# Mutating a minibinder against a Periweissella fabaria protein

The target is a conserved phage C-terminal domain-containing protein from Periweissella fabaria.

Target sequence: MNSEQSTDRNQEACTQIITHLNAKTGRRYNPKAISTRKLLNARLQEGYQVEDFIKVIDTKVSHWLNDEKYNMYLRPGTLFGAKFDNYINENVSNSDKRNGSCSDEEVWYE

Starting binder sequence: SILDILEKADSEEAFDIFIALMDAIDQAEEISSEEIEEIIRVLQILGEKNPEVRPLADEYIDVLSSDD

This is the structural model for those sequences.
């Protein structure tokens, strides 16, 4: 009940996150790599959710993918390491996460 | 030796070696303690050879060292 379920969930999250990174960058990072799992597990334990990682990937890909100098930073070691909090705050994603102000504009038209 | 090769590498060669090393680290499902120590030593040398490598090499050193 304790660790086995948590481990399976974390690995599913790692796979989802790295699959997204690979799709966005055209690279083939291994979601089972020990370095990658250490980073993602640490961020997940801090309370971040998969969607947070997806947003960071999308933002940094938009900034760096076509940059000859910075495209090498589009990898797990830099995206999800010590500067992950900085990248998250660039998006302000928690404060903009689907707050109720958008519900009027999502009105279903009859 | 590998250290002799690294010592003679120019900045462009160090960059290429570094990219290959990161690719290997990013694929490895297991890395022994001895391998970690060797990789960290190599990362330090490559960062000295190429300033563009140094910031990313330092982040990989942190990841490999943070097993504790």
């Amino acid at each position: 009940m304790n660790s086995e379920q948590s481990t399976d969930r974390n690995q599913e999250a790692c796979t989802q996150i790295i699959t997204h990174l690979n799709a966005k960058t055209g690279r083939r990072y291994n979601p089972k790599a020990i370095s990658t799992r250490k980073l993602l597990n640490a961020r997940l334990q801090e309370g971040y959710q998969v969607e947070d990682f997806i947003k960071v990937i999308d933002t940094k890909v938009s900034h760096w993918l076509n940059d000859e100098k910075y495209n090498m930073y589009l990898r797990p070691g830099t995206l999800f390491g010590a500067k992950f909090d900085n990248y998250i705050n660039e998006n302000v994603s928690n404060s903009d996460k689907r707050n109720g102000s958008c519900s009027d504009e999502e009105v279903w038209y009859e | 030796s590998i250290l002799d090769i690294l010592e003679k590498a120019d900045s462009e060669e160090a960059f290429d070696i570094f990219i290959a090393l990161m690719d290997a680290i990013d694929q490895a499902e297991e890395i022994s303690s001895e391998e970690i120590e060797e990789i960290i030593r190599v990362l330090q040398i490559l960062g000295e050879k190429n300033p563009e490598v140094r910031p990313l090499a330092d982040e990989y050193i942190d990841v490999l060292s943070s097993d504790d």

Nothing here is measured: all structures and effects on binding are a model's predictions.

Round 1. The starting binder, our first template, receives Asp23Glu, Asp26Ala and Val63Met. Both aspartates form salt bridges with target Arg75, Asp26 also rests on target Tyr29, and Val63 meets target Ser35 and Leu39. With these mutations, the binder is predicted to grip the target far worse. Glu23 and Met63 keep their partners, while Ala26 loses its salt bridge. That loss is the likeliest cause, and a new backbone hydrogen bond to target Asn30 and a bridge from binder Glu59 to target Lys83 do not compensate.

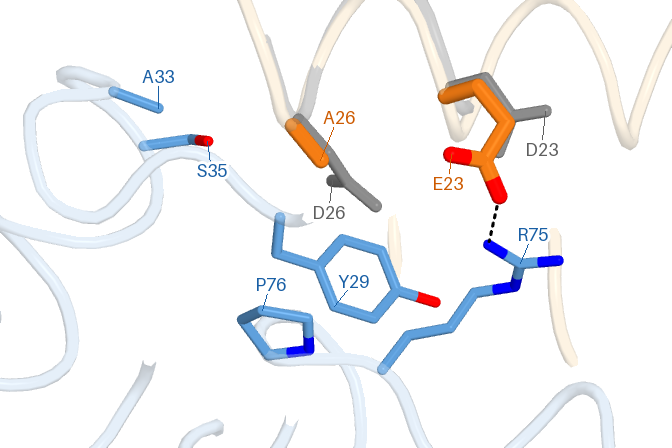
Asp26Ala and Asp23Glu near target Tyr29 and Arg75, with old side chains gray, new ones orange and target residues blue. The close-ups each come from a single predicted structure, whose polar contacts are dashed; a bond that most other predictions lack is treated as absent in the text.

Round 2. Glu59Ala shortens a side chain in binder helix 4 that only grazes target Gly77 and Lys83. From what the model says, it likely enhances binding, and this variant becomes the template. Ala59 still brushes Gly77, and binder Tyr60 gains a hydrogen bond to that glycine's backbone. Removing a long, little-used acid may let the neighboring tyrosine settle better.

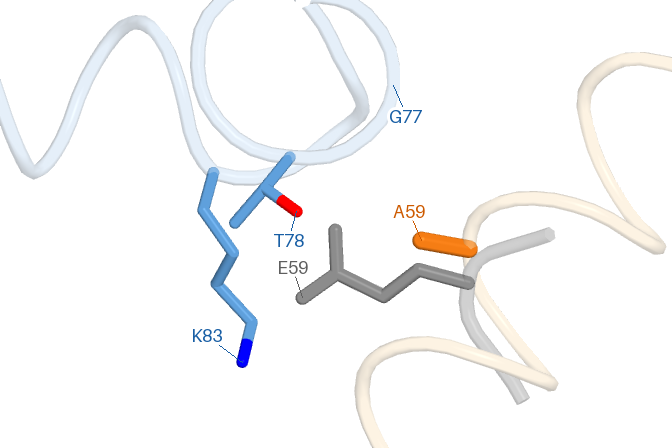
Glu59Ala beside target Gly77, Thr78 and Lys83.

Round 3. Ile31Leu alters a binder loop residue lying against target Ile34. Predicted binding afterward is about the same, so the template keeps Ile31. Leucine makes the same contact, suggesting that this hydrophobic spot accepts either branching pattern.

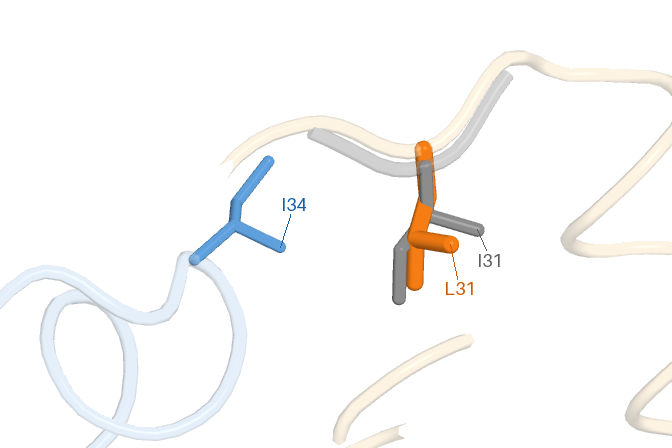
Ile31Leu next to target Ile34.

Round 4. Asp26Tyr, Asp58Gly and Ser66Asn come together. Asp26 engages target Tyr29 and Arg75, Asp58 has no lasting partner, and Ser66 skims target Lys38. The variant's modelled interaction loses much strength against the template. It cannot be placed reliably on the target, so its contacts are unknown. Tyrosine removes the charge that pairs with Arg75, and glycine may loosen binder helix 4; either could contribute.

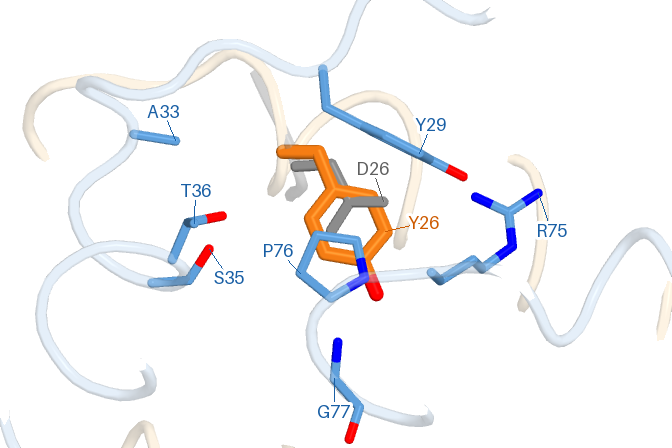
Asp26Tyr among target Tyr29, Ser35, Arg75 and Pro76.

Round 5. The mutations are Met22Ala, Gln44Lys and Leu56Ile. Met22 leans on target Arg75, Gln44 makes no stable contact, and Leu56 sits against target Met72, Tyr73 and Thr78. In this variant, the binder's computed hold is essentially unchanged, and the template stays. Ala22 hardly reaches Arg75, Ile56 keeps leucine's partners, and binder Glu52 now rests on target Lys69. Small gains and losses may cancel.

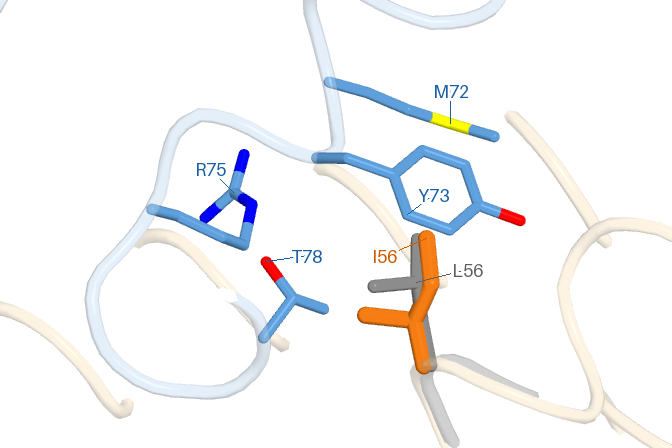
Leu56Ile facing target Met72, Tyr73 and Thr78.

Round 6. Asp26Glu, Ala28Ser and Glu29Tyr alter the end of binder helix 2 and the following loop. Asp26 contacts target Tyr29 and Arg75, Ala28 shares a backbone hydrogen bond with target Ile34, and Glu29 hydrogen-bonds to target Asn30 and touches Lys32. With these mutations, the binder is expected to grip worse. Glu26 and Ser28 preserve the old interactions, but Tyr29 trades the Asn30 bond for a backbone bond to target Arg37. Binder Val63 gains target Lys38, while binder Tyr60 loses its packing against Arg75. The longer acid or the missing Asn30 bond may shift the fit.

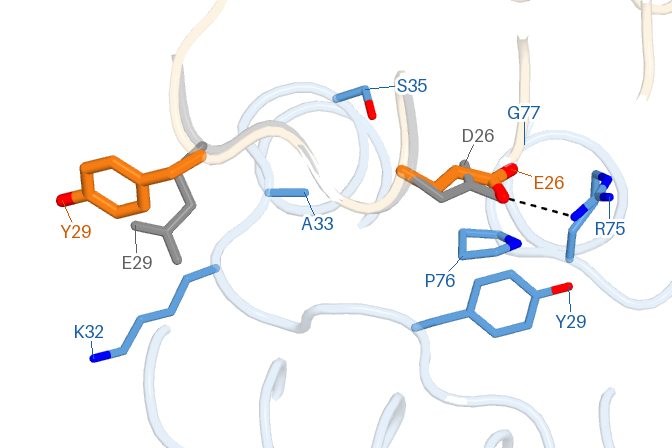
Asp26Glu and Glu29Tyr with target Tyr29, Lys32 and Arg75.

Round 7. Glu52Ala and Leu56Glu both fall in binder helix 4. Glu52 lightly touches target Lys69, Met72 and Tyr73, and Leu56 covers target Met72, Tyr73 and Thr78. According to the model, the pair likely diminishes binding. Ala52 has no steady contact, and Glu56 only skims Tyr73 and Thr78. Binder Tyr60 again slips off target Arg75 as Val63 reaches target Lys38. A charge probably suits this largely nonpolar patch poorly.

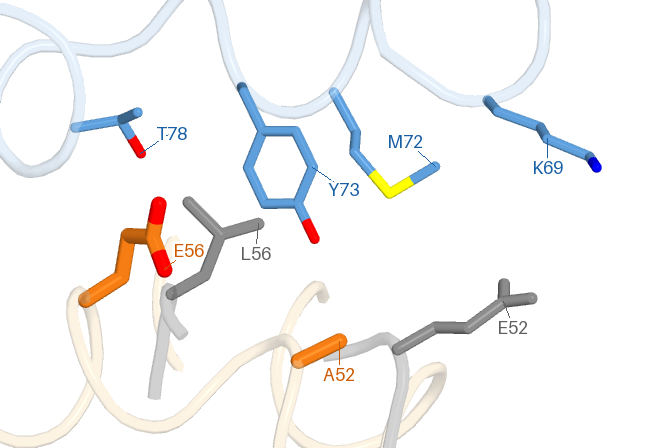
Leu56Glu and Glu52Ala near target Lys69, Met72, Tyr73 and Thr78.

Round 8. Glu52Asp and Leu56Ile revisit those positions, one at the rim of the target's Met72 patch and one seated on it. Computed binding after these mutations is stronger, and both enter the template. Asp52 and Ile56 keep their predecessors' partners, so the contacts do not explain the gain. A subtly better fit is possible, but neither mutation can be credited alone.

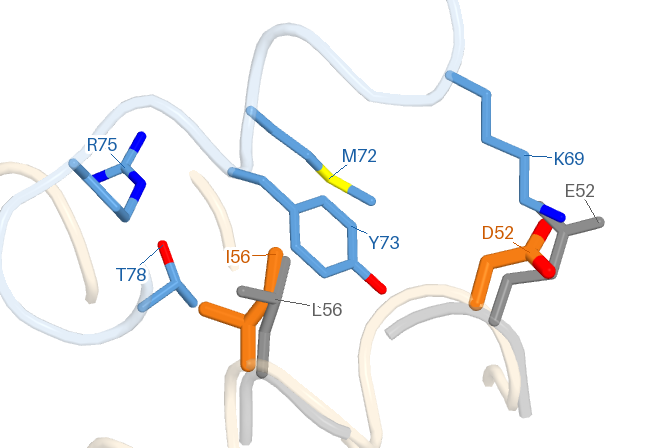
Leu56Ile and Glu52Asp near target Lys69, Met72, Tyr73 and Thr78.

Round 9. Asp26Trp replaces the binder acid that lies on target Tyr29 and pairs with Arg75. The variant's predicted interaction loses a great deal of strength against the template. No dependable bound arrangement emerges. This single mutation isolates position 26: a bulky neutral ring cannot form the salt bridge and probably crowds the site.

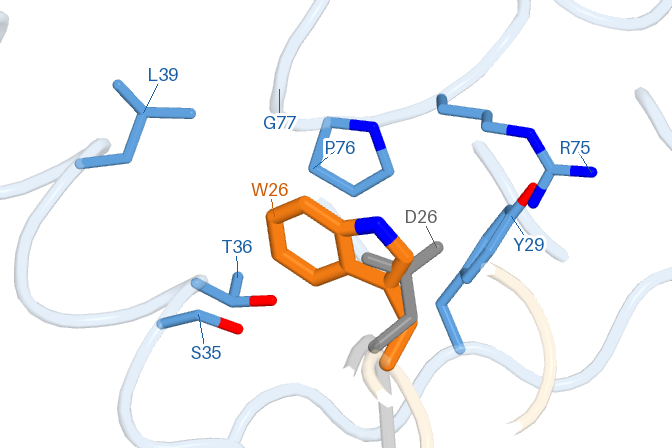
Asp26Trp among target Tyr29, Leu39, Arg75 and Pro76.

Round 10. Asp62Glu lengthens an acid in binder helix 4 that has no regular target contact. In this variant, the binder's modelled hold is about the same, and Asp62 stays. Glu62 just reaches target Ala82, probably too lightly to matter.

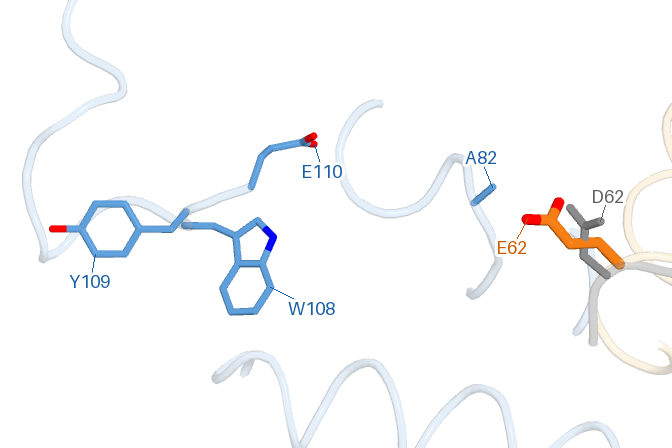
Asp62Glu with target Ala82, Trp108, Tyr109 and Glu110.

Round 11. Met22Ala is paired with Glu30Ser. Met22 lies along target Arg75, and Glu30 brushes target Ile34. With both mutations, the binder is predicted to grip worse. Ser30 keeps its faint contact, while Ala22 gives up most of the packing on Arg75. That loss may have been offset in round 5, or the cost here may come from Glu30Ser.

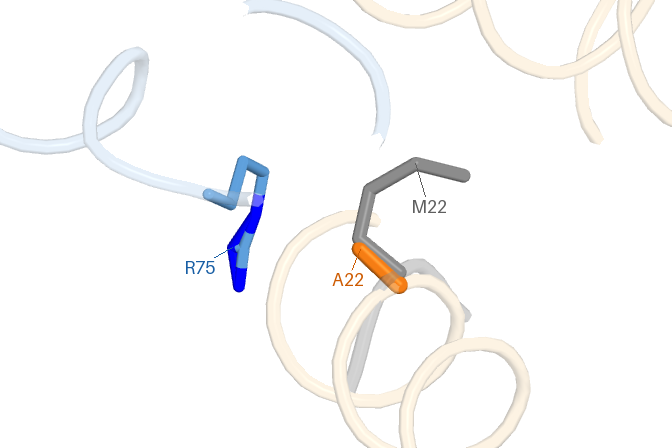
Met22Ala beside target Arg75.

Round 12. Leu64Gln changes a binder residue in slight contact with target Lys38. From what the model says, it likely diminishes binding. Gln64 gains a hydrogen bond to target Ser35, so the contacts offer no clear explanation. Leucine may support the binder's own hydrophobic packing in a way glutamine cannot.

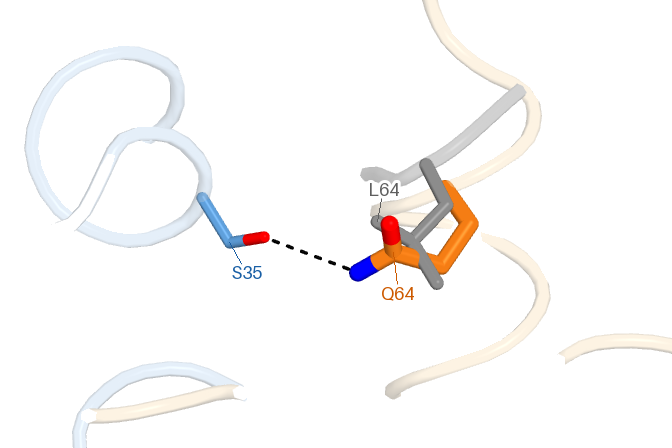
Leu64Gln beside target Ser35.

Round 13. Phe15His swaps the ring that binder helix 2 sets against target Met72. Binding afterward is expected to be about the same, so Phe15 remains. His15 still meets Met72, as binder Val53 now does, and the backbone of binder Ile25 hydrogen-bonds to target Ser35. A smaller, more polar ring seems sufficient here.

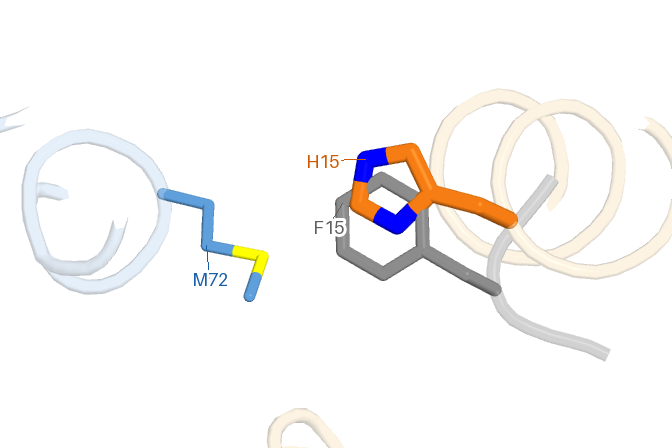
Phe15His next to target Met72.

Round 14. Ile56Thr puts a hydroxyl on the binder residue covering target Met72, Tyr73 and Thr78. The variant's computed interaction loses strength against the template. Thr56 hydrogen-bonds to Thr78 but lets go of Met72 and Tyr73, and binder Tyr60 shifts its packing from target Arg75 to Ser35. As round 7 also suggests, a polar group seems a poor substitute for hydrophobic coverage here.

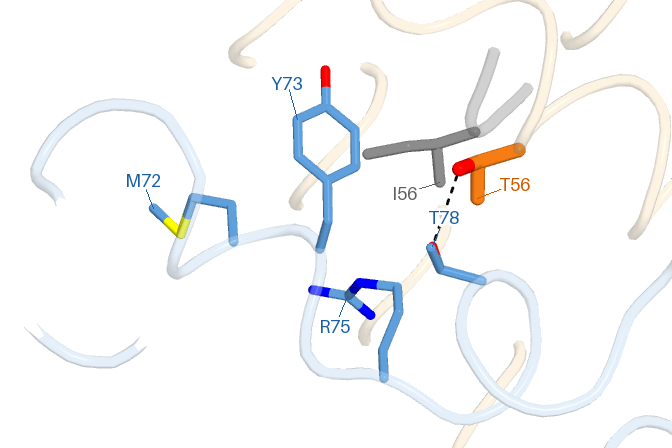
Ile56Thr facing target Met72, Tyr73 and Thr78.

Round 15. Ile5Phe, Glu48Arg and Asp68Asn change binder helix 1, helix 3 and the last residue, all at positions without stable target contacts. In this variant, the binder's predicted hold is stronger, and all three join the template. Asn68 grazes target Lys38, while Phe5 and Arg48 remain out of contact, which hardly explains the gain. An indirect effect on the binder's shape or charge is possible.

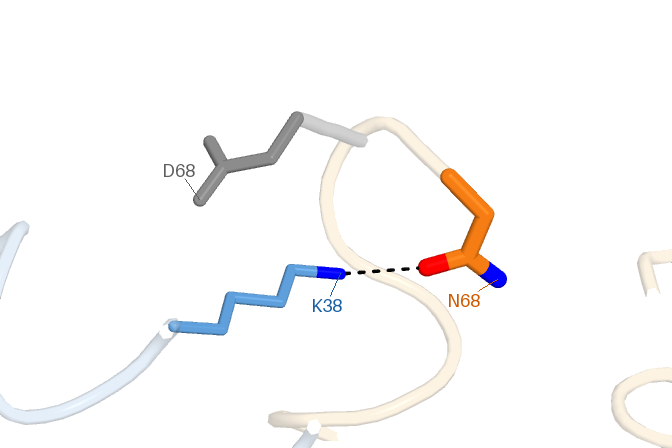
Asp68Asn near target Lys38, with the old binder laid onto the new pose.

Round 16. Ile19Leu comes with Pro51Glu. Ile19 presses on target Met72, and Pro51 has no steady target partner. Modelled binding after these mutations is weaker. Leu19 still meets Met72, and binder Ile25 gains a backbone bond to target Ser35, but binder Asp52 loses the salt bridge it makes with target Lys69 in the current template. Replacing the adjacent proline may reposition that acid.

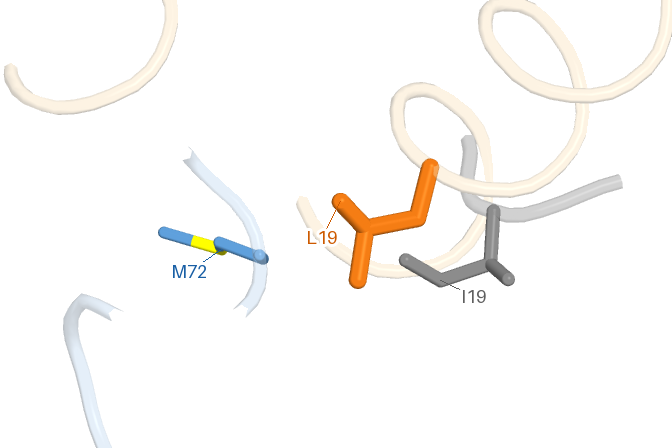
Ile19Leu next to target Met72.

Round 17. Gln27Tyr, Pro55Thr and Ile56Leu are combined. Gln27 hydrogen-bonds to the backbone of target Arg28 and, through its own backbone, to target Asn30. Pro55 rests on target Tyr73, and Ile56 on the Met72 patch. The variant's predicted interaction loses much strength against the template. Thr55 and Leu56 keep their partners, and Tyr27 holds Asn30 but loses Arg28. New hydrogen bonds from binder Ile25 and Tyr60 to target Ser35 and Arg75 do not compensate. Since earlier templates carry Leu56, the lost Arg28 bond is a likelier cause, though it is not isolated.

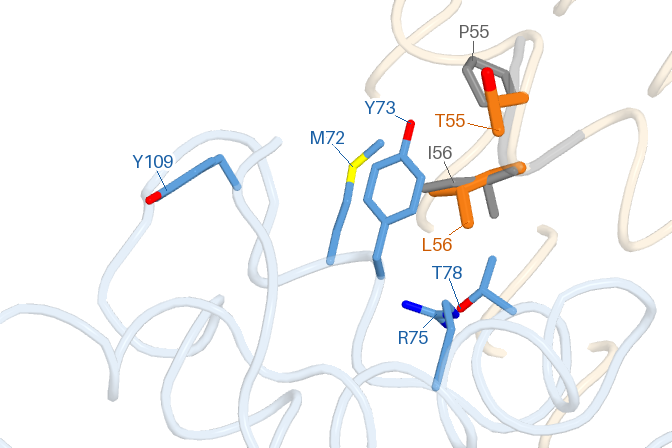
Ile56Leu and Pro55Thr with target Met72, Tyr73 and Thr78.

The best design is the template from round 15, carrying Ile5Phe, Glu48Arg, Glu52Asp, Leu56Ile, Glu59Ala and Asp68Asn. It is predicted to bind far better than the starting binder, with a confidently modelled interface.

Final binder sequence: SILDFLEKADSEEAFDIFIALMDAIDQAEEISSEEIEEIIRVLQILGRKNPDVRPIADAYIDVLSSDN

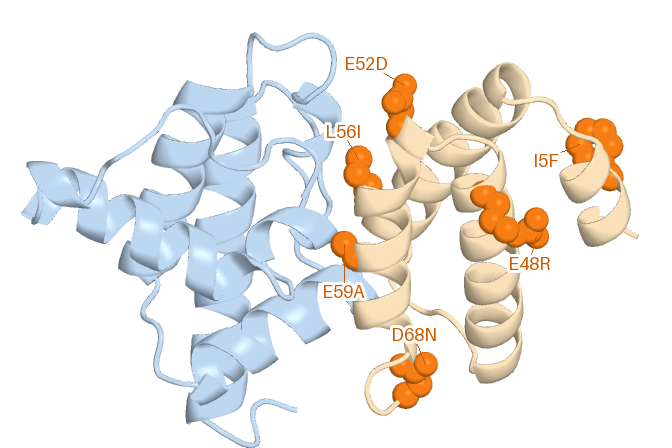
The final complex, with the target pale blue, the binder pale orange and side chains that differ from the start as orange spheres.

The predictions favor a binder that surrounds target Arg75, with salt bridges from Asp23 and Asp26 and packing from Met22 and Tyr60. Binder position 26 appears to need a short acid: every variant replacing it fares worse, although only tryptophan is tried alone. Nearby, the polar side chains of binder Gln27 and Glu29 and the backbone of Ala28 hydrogen-bond to target Arg28, Asn30 and Ile34.

Against target Met72, Tyr73 and Thr78, the predictions favor a branched hydrophobic residue at binder position 56, supported by Phe15, Ile19 and Pro55, with Asp52 pairing with target Lys69 at the rim. They prefer alanine to glutamate at binder position 59, and tolerate histidine at 15, leucine at 31 and glutamate at 62. They argue against bulky rings at 26, polar side chains at 56 and 64, and trading established hydrophobic packing for a new hydrogen bond.